A lone tyrosine marks this site, sitting in a loop between helices that offer a mostly nonpolar patch with charged edges. The target is PqqD from Pseudomonadota, a peptide chaperone in pyrroloquinoline quinone biosynthesis, and the binder is an antibody Fv. All structures and binding effects here were computed rather than measured, and they could be mistaken.

Target sequence: MTSPTLPTPEHRYVINPLFLFRWEASQNAHVLLYPEGVVKLNASAASILKLCNGTYNVTQMVDHLSERYDGSPRELIGQSLIKFLEAADAKGWINAVA

Starting heavy and light chains: VH: QVQLVQSGAEVKKPGSSVKVSCKASGGTFDGYLISWVRQAPGQGLEWMGWIFADLGFTNYAQKFQGRVIITADESSNTAYMELNSLKSEDTAVYYCAKQALLFRPFRPDDDSVGLDIWGQGTMVTVSS VL: DIVLTQTPLSLPVSLGDQASISCRSSQSVVYSNGNTYLHWYLQKPGQSPKLLIYKVSNRASGVPDRFSGSGSGTDFTLKISRVEAEDLGVYFCSQELKDFITTFGAGTKLELK

Modelled complex:
Amino acid sequence: MTSPTLPTPEHRYVINPLFLFRWEASQNAHVLLYPEGVVKLNASAASILKLCNGTYNVTQMVDHLSERYDGSPRELIGQSLIKFLEAADAKGWINAVA
Amino acid sequence: QVQLVQSGAEVKKPGSSVKVSCKASGGTFDGYLISWVRQAPGQGLEWMGWIFADLGFTNYAQKFQGRVIITADESSNTAYMELNSLKSEDTAVYYCAKQALLFRPFRPDDDSVGLDIWGQGTMVTVSS
Amino acid sequence: DIVLTQTPLSLPVSLGDQASISCRSSQSVVYSNGNTYLHWYLQKPGQSPKLLIYKVSNRASGVPDRFSGSGSGTDFTLKISRVEAEDLGVYFCSQELKDFITTFGAGTKLELK
Repeated sequence: MTSPTLPTPEHRYVINPLFLFRWEASQNAHVLLYPEGVVKLNASAASILKLCNGTYNVTQMVDHLSERYDGSPRELIGQSLIKFLEAADAKGWINAVA
Repeated sequence: QVQLVQSGAEVKKPGSSVKVSCKASGGTFDGYLISWVRQAPGQGLEWMGWIFADLGFTNYAQKFQGRVIITADESSNTAYMELNSLKSEDTAVYYCAKQALLFRPFRPDDDSVGLDIWGQGTMVTVSS
Repeated sequence: DIVLTQTPLSLPVSLGDQASISCRSSQSVVYSNGNTYLHWYLQKPGQSPKLLIYKVSNRASGVPDRFSGSGSGTDFTLKISRVEAEDLGVYFCSQELKDFITTFGAGTKLELK
């Protein structure tokens, strides 16, 4: 039984090894490939998943996304990021790491 | 294609409040900022503030801070602008308009920038 | 507070004329990563404003190519190569440097001589 995991500022994430994250030219989008299918990603979701490589904690992800997405308030980026990480974790796309 | 439909014209006395509605039809507010802009007769455009309904975040122009309250009801796809302590100089057409956020991980990509869809406007007349 | 100053405030033209409208900001409206959030709107008589040009030079969907935008830093220009009757109205520039805090210029009325 998995407990709900809320992102904290110190959490880091990696993409679950069952998925291959890559650019797919035929779909003009980034995708997550897995044995039984493919998930097509919008540009913002792809930008988040690029940071899910074990390098950045949530605070650092917000910093990177705030630079990339001009005009968007940092608070909106932060809360949208947290909601995305919760959803992606629940879908098994990503795992929290130490 | 989303359309923004606003409530009807209002006549108000000084010192009272007005609440104007802005309903999205043919679409939703999700992933968009809804801005309120007013225009006094014969004058230019004046931004009042915005709401991001998904998270309930607001940002107000300093001139209106303390007098304006912008809210939204996601279940009805309706945003509201309430302006308190009305004065005669608040006589204006009040517009709602939408703007896409570029960072939208839960919504399809939308490259539009600026206020690309506007409501029809709501005339508010403040007279003694 | 960023102030946008439009000139002229009134621009009388004949149909077929070239028109040019200036918008000058009180400070740079270039974001730290190089993006410039300066936009142009047209408000035709009795209508809501409509977006014409976004981010200096990009035409909004359905906007004819006789409209062009240019500029950098603090000085921006909207040009109409051949004015048509449907182009008459008031043109507003706007900016949103950060947090989508928006200001507008005072407007330029494009009207027949």

Numbering runs sequentially along each chain, not by an antibody scheme. At the start, CDR-H3 lay against the helices and that tyrosine, target Y69. CDR-H2 covered target P73 and the helix after it, while the light chain met the loop around target D70. Each step mutated the parent, meaning the best design so far.

## Step 1: heavy F103L

For heavy F103L, the model expected binding to fall sharply. In CDR-H3, F103 had nestled among target S44, I48, L65, Y69, I77 and S80, whereas the variant could not be docked reliably. Leucine keeps the hydrophobic character, but probably lacked the breadth to fill this pocket.

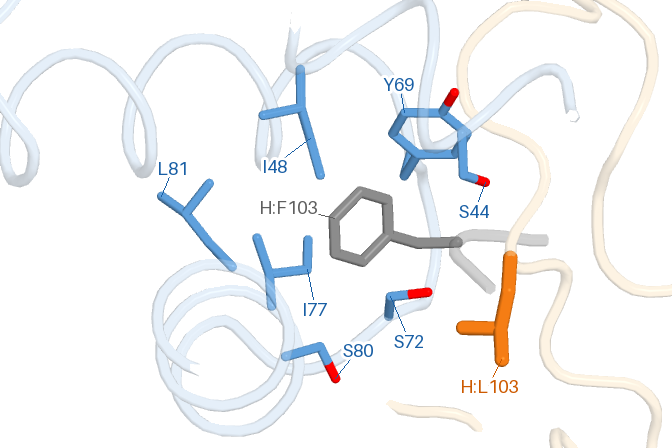
Heavy F103L near target I48, Y69 and I77, with the old side chain gray, the new one orange and target residues blue. These views use one predicted model apiece and draw its polar contacts as dashes; the description keeps to bonds found in a majority of the models.

## Step 2: heavy F57W

The binder with heavy F57W was predicted to be far weaker than the parent. This CDR-H2 phenylalanine had rested on target E75, L76 and Q79. With tryptophan, no dependable pose emerged, perhaps because the larger ring did not fit against the helix.

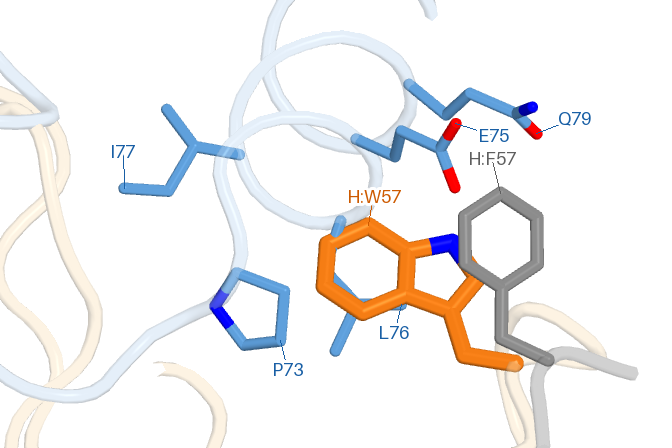
Heavy F57W beside target E75, L76 and Q79.

## Step 3: light E96M

Next to the parent, the light E96M variant was predicted to bind better, and it became the new parent. Neither side chain at this CDR-L3 position held a steady target contact. Elsewhere, heavy F106 reached target A87, and light S32 gained a hydrogen bond to the target R68 backbone. Replacing a charge with a nonpolar side chain may have helped indirectly, by settling the neighboring loops.

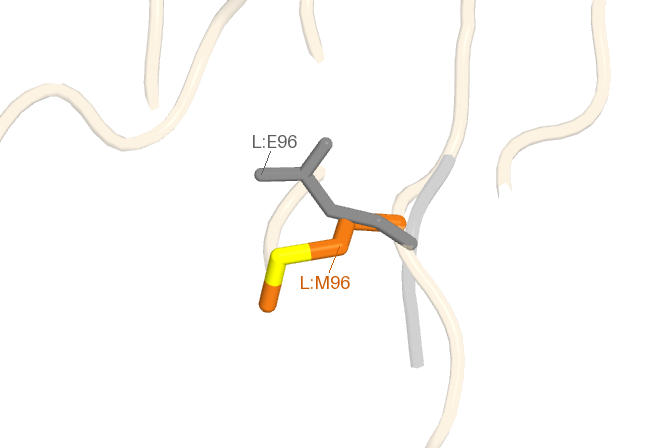
Light E96M, with no target residue near enough to draw.

## Step 4: heavy R107K and light Y31S

With heavy R107K and light Y31S together, the model expected binding to hold, so the parent stayed. In CDR-H3, lysine kept arginine's backbone hydrogen bond to target N42. In CDR-L1, Y31 had lain against target D70 and G71, but serine only grazed D70.

Light S32 lost its bond to target R68, and light F100 left target P73. Meanwhile, heavy W50 reached target L76, and heavy L102 gained a backbone bond to target S44 and contact with Y69. These shifts may have cancelled out.

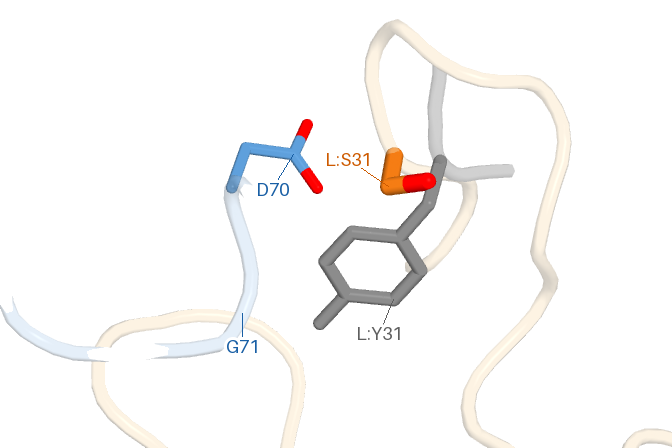
Light Y31S beside target D70 and G71.

## Step 5: heavy L102Q and F106K

The binder carrying heavy L102Q and F106K came out far weaker in the prediction, with no trustworthy pose. Within CDR-H3, L102 had only brushed target S44, Y69 and S72, while F106 had covered K83, F84 and A87. Trading that ring for a positive charge near target K83 was a plausible cause, but neither mutation was tested alone.

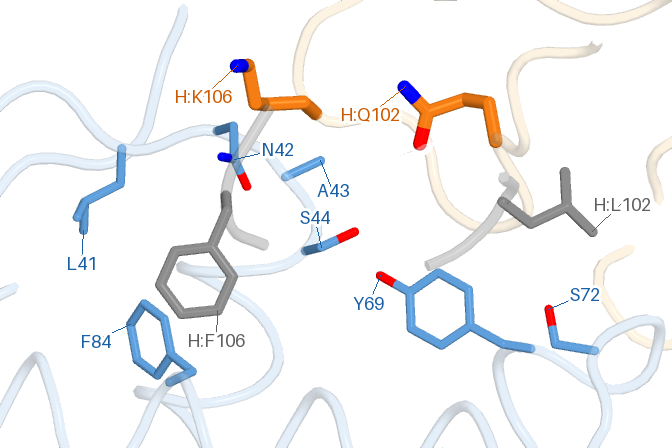
Heavy L102Q and F106K near target S44, Y69 and F84.

## Step 6: heavy L102F

Compared with the parent, heavy L102F gave worse predicted binding. Phenylalanine settled against target G71, where leucine had merely skimmed nearby residues. A firmer contact therefore did not mean a better design, though the contacts did not reveal why.

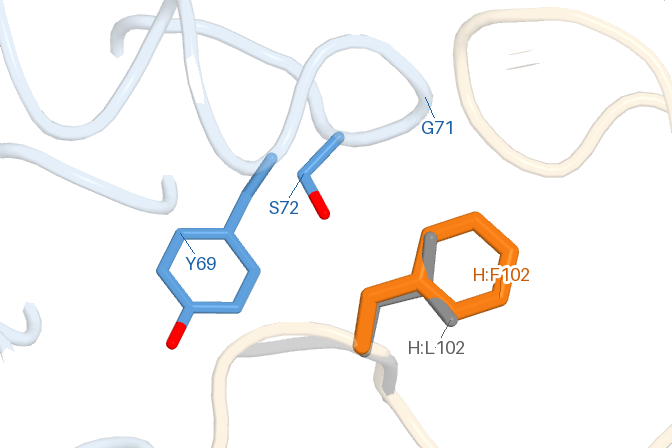
Heavy L102F beside target Y69, G71 and S72.

## Step 7: heavy F103H

For heavy F103H, expected binding dropped steeply, and the model found no convincing pose. Histidine is aromatic but smaller and more polar than phenylalanine, which likely suited it poorly to the pocket lined by target I48, L65 and I77.

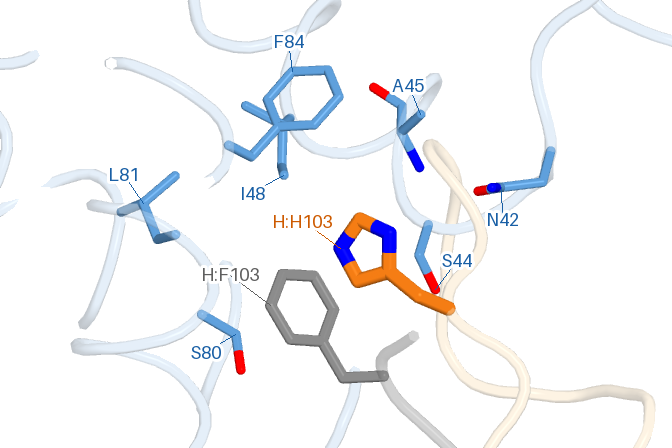
Heavy F103H near target S44, I48 and S80.

## Step 8: light F100W

Light F100W made a weaker predicted binder than the parent. This CDR-L3 position kept its contacts with target S72 and P73 and added L76. However, heavy L55 lost target K83, heavy F106 lost A87, and light D99 stopped resting on P73. The bigger ring may have nudged the rest of the interface out of place.

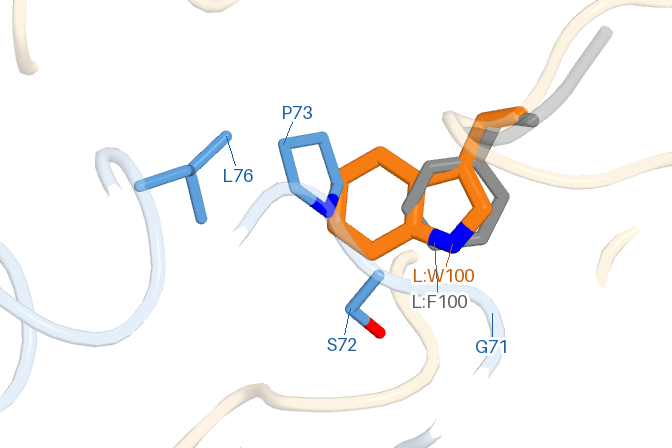
Light F100W beside target S72, P73 and L76.

## Step 9: heavy D109K

Against the parent, the heavy D109K variant was modelled as binding far worse. This CDR-H3 aspartate had touched target N42 and A43 and hydrogen-bonded to the A43 backbone, while lysine scarcely reached N42. Other contacts shuffled, with a backbone bond to target N42 passing from heavy P105 to heavy R104. A43 begins a helix, where exposed backbone NH groups welcome a carboxylate, so the charge reversal probably removed a useful cap.

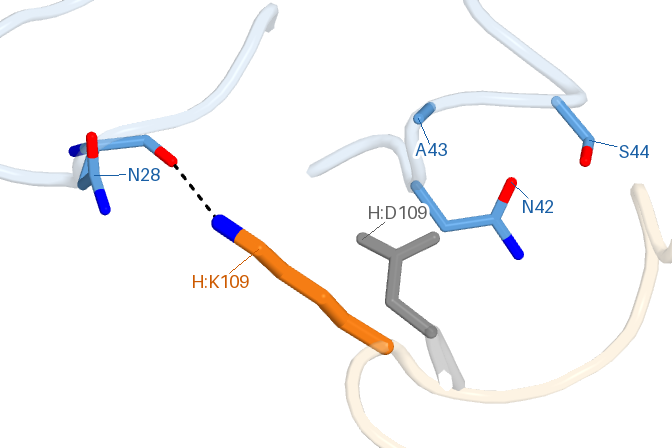
Heavy D109K near target N42, A43 and S44.

## Step 10: heavy F52W and light K98R

For heavy F52W with light K98R, the model expected binding to rise, and both were carried forward. In CDR-H2, tryptophan kept phenylalanine's contact with target L76 and extended to Q79. In CDR-L3, lysine had hardly met target D70 and G71, but arginine formed a salt bridge with D70 and a hydrogen bond to its backbone, as its broad, charged tip allows.

Heavy W50 also gained target L76 and heavy L102 gained G71, while heavy L55 lost K83. Either mutation, or both, could have supplied the benefit.

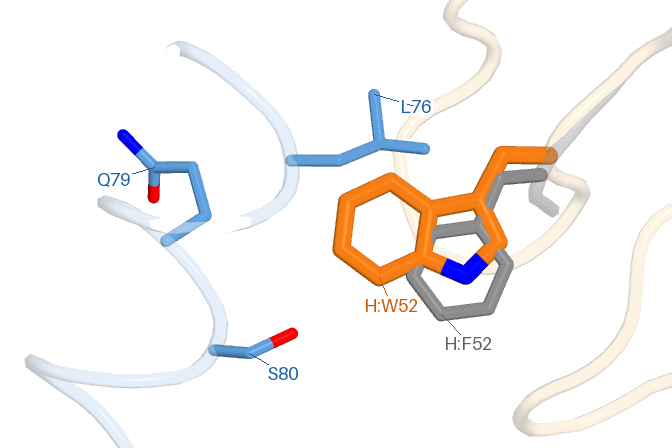
Heavy F52W beside target L76, Q79 and S80.

## Step 11: heavy L102F

On the new parent, heavy L102F produced a far weaker predicted binder. Leucine now rested on target G71 itself, so phenylalanine added bulk without a new partner. Crowding was possible, but the contacts did not explain the size of the loss.

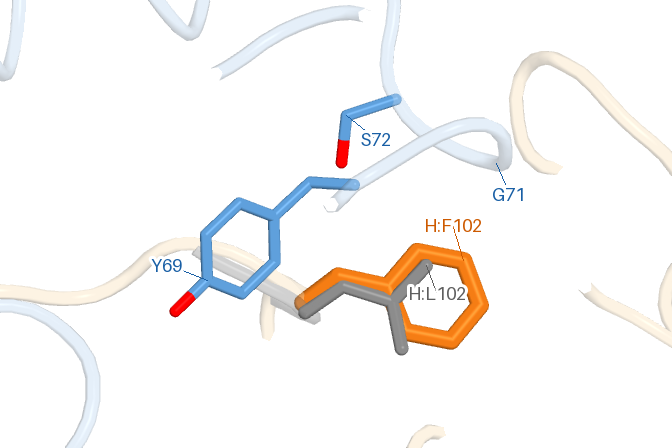
Heavy L102F near target Y69, G71 and S72.

## Step 12: heavy L102I

Relative to the parent, the heavy L102I variant was computed to bind worse, although it kept target G71 and added Y69. Isoleucine matches leucine in size but branches closer to the backbone. Together with the phenylalanine results, this suggested that shape mattered here more than extra contact.

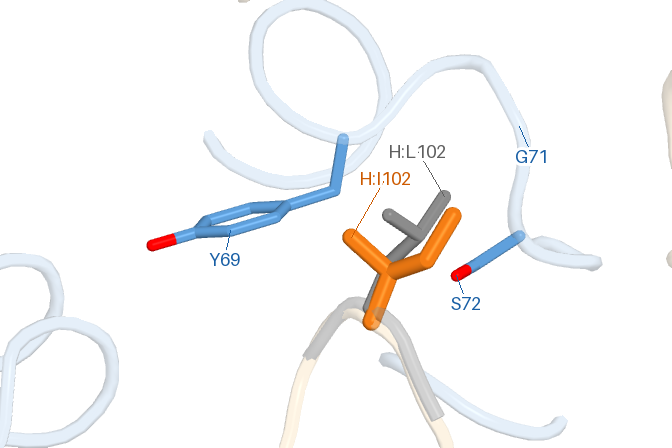
Heavy L102I beside target Y69, G71 and S72.

## Step 13: heavy P105T

With heavy P105T, the model expected a steep fall in binding and could not settle on a pose. This CDR-H3 proline had fitted against target S44, I48, S80 and F84, with its backbone hydrogen-bonded to N42. Its ring probably both filled a nonpolar hollow and held the loop in shape.

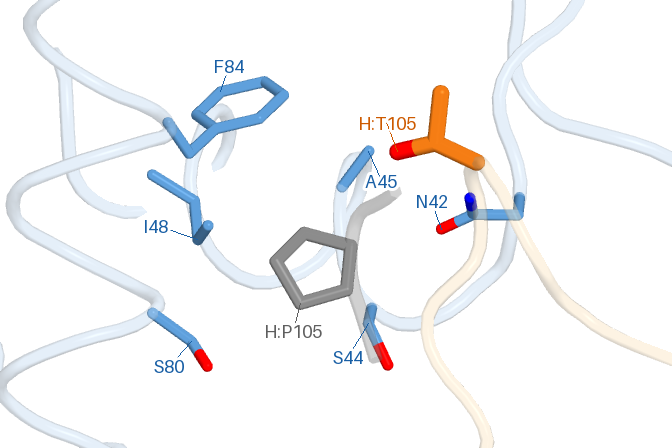
Heavy P105T among target N42, I48 and F84.

## Step 14: heavy P105N

The binder with heavy P105N was predicted to be much weaker, again without a reliable pose. Like threonine, asparagine frees the backbone and brings a polar group toward target I48 and F84, so the same explanation seemed to fit.

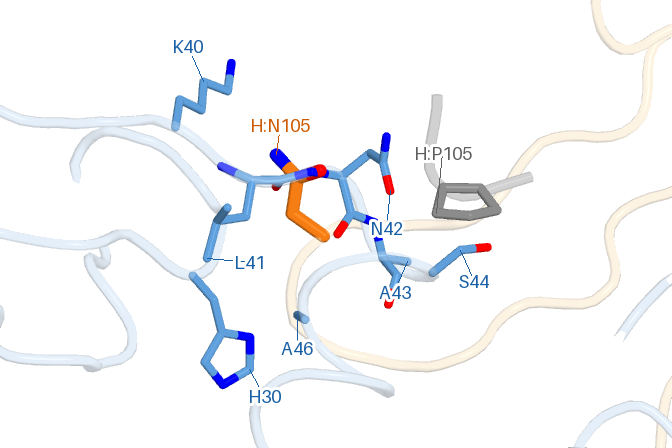
Heavy P105N near target N42, A43 and S44.

## Step 15: heavy R104N

Next to the parent, the heavy R104N variant had better predicted binding and was kept. This CDR-H3 position retained its backbone hydrogen bond to target S44 and added one to N42, although heavy F106 lost target A87. Since the bonds came from the main chain, asparagine may have helped by favoring a suitable turn.

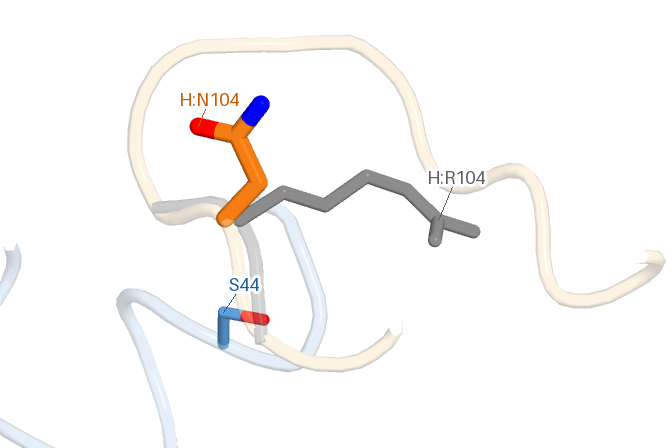
Heavy R104N beside target S44.

## Step 16: heavy F103T

For heavy F103T, the model expected binding to fall a long way and gave no credible pose. Short, partly polar threonine presumably left much of the pocket between target I48 and Y69 empty.

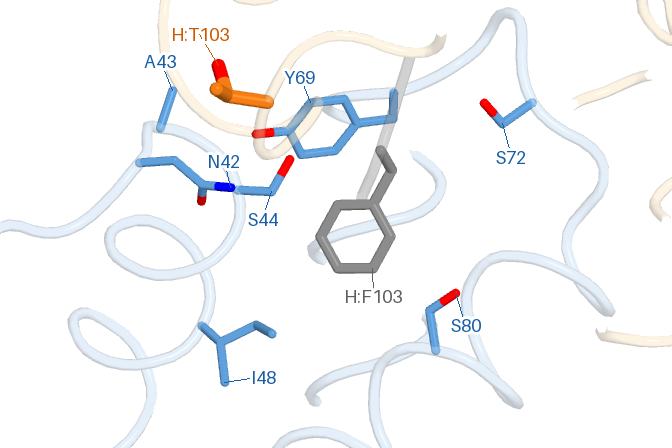
Heavy F103T near target S44, I48 and Y69.

## Step 17: heavy F103S

Heavy F103S yielded a far weaker predicted binder, which also could not be placed with confidence. Serine offered almost nothing to replace the ring against target I48, L65 and I77. Every substitution tried here pointed to a need for a large, flat, nonpolar side chain.

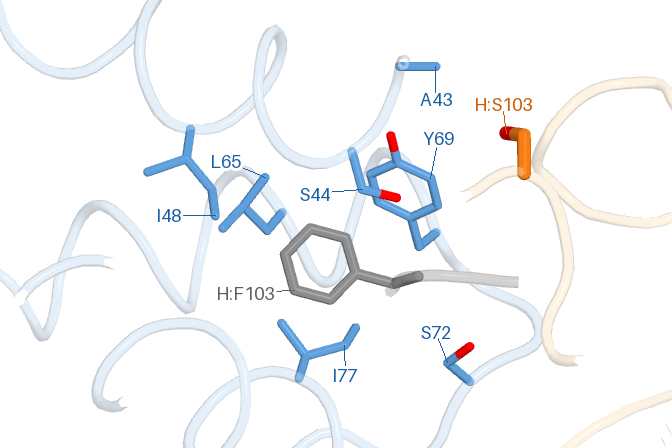
Heavy F103S near target I48, L65 and I77.

## What the predictions favor

The best design came from step 15 and carried heavy F52W and R104N with light E96M and K98R. It was predicted to bind far better than the start, with a confidently modelled interface.

Final heavy and light chains: VH: QVQLVQSGAEVKKPGSSVKVSCKASGGTFDGYLISWVRQAPGQGLEWMGWIWADLGFTNYAQKFQGRVIITADESSNTAYMELNSLKSEDTAVYYCAKQALLFNPFRPDDDSVGLDIWGQGTMVTVSS VL: DIVLTQTPLSLPVSLGDQASISCRSSQSVVYSNGNTYLHWYLQKPGQSPKLLIYKVSNRASGVPDRFSGSGSGTDFTLKISRVEAEDLGVYFCSQMLRDFITTFGAGTKLELK

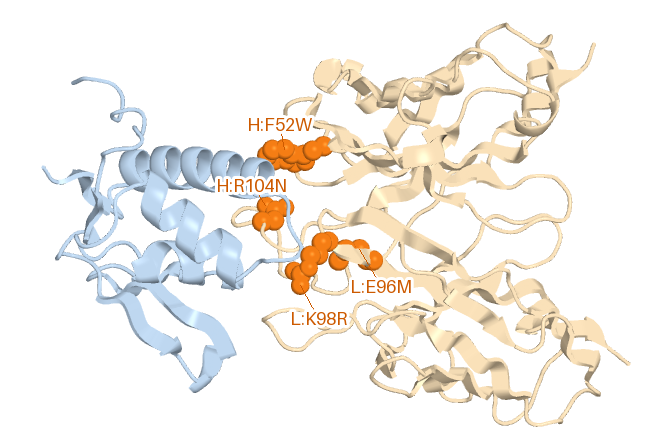
The final complex, with the target pale blue, the binder pale orange and the changed side chains as orange spheres.

Above all, the predictions favored phenylalanine at heavy 103, in the pocket of target I48, L65, Y69 and I77, and proline at heavy 105, against target I48 and F84. Around that core, they favored backbone hydrogen bonds to target N42 and S44, asparagine at heavy 104, and aspartate at heavy 109 for the start of the helix.

Farther out, the preferred design laid heavy W50, W52 and F57 over target L76 and heavy F106 over F84. It met target K83 with heavy D54, and target D70 with light R98 and S32, although the benefits of W52 and R98 were never separated. Away from the target, methionine was preferred to glutamate at light 96.

The predictions argued against smaller or polar residues at heavy 103, polar replacements for heavy P105, a positive charge at heavy 109, tryptophan at heavy 57 or light 100, and exchanging heavy L102 for phenylalanine or isoleucine.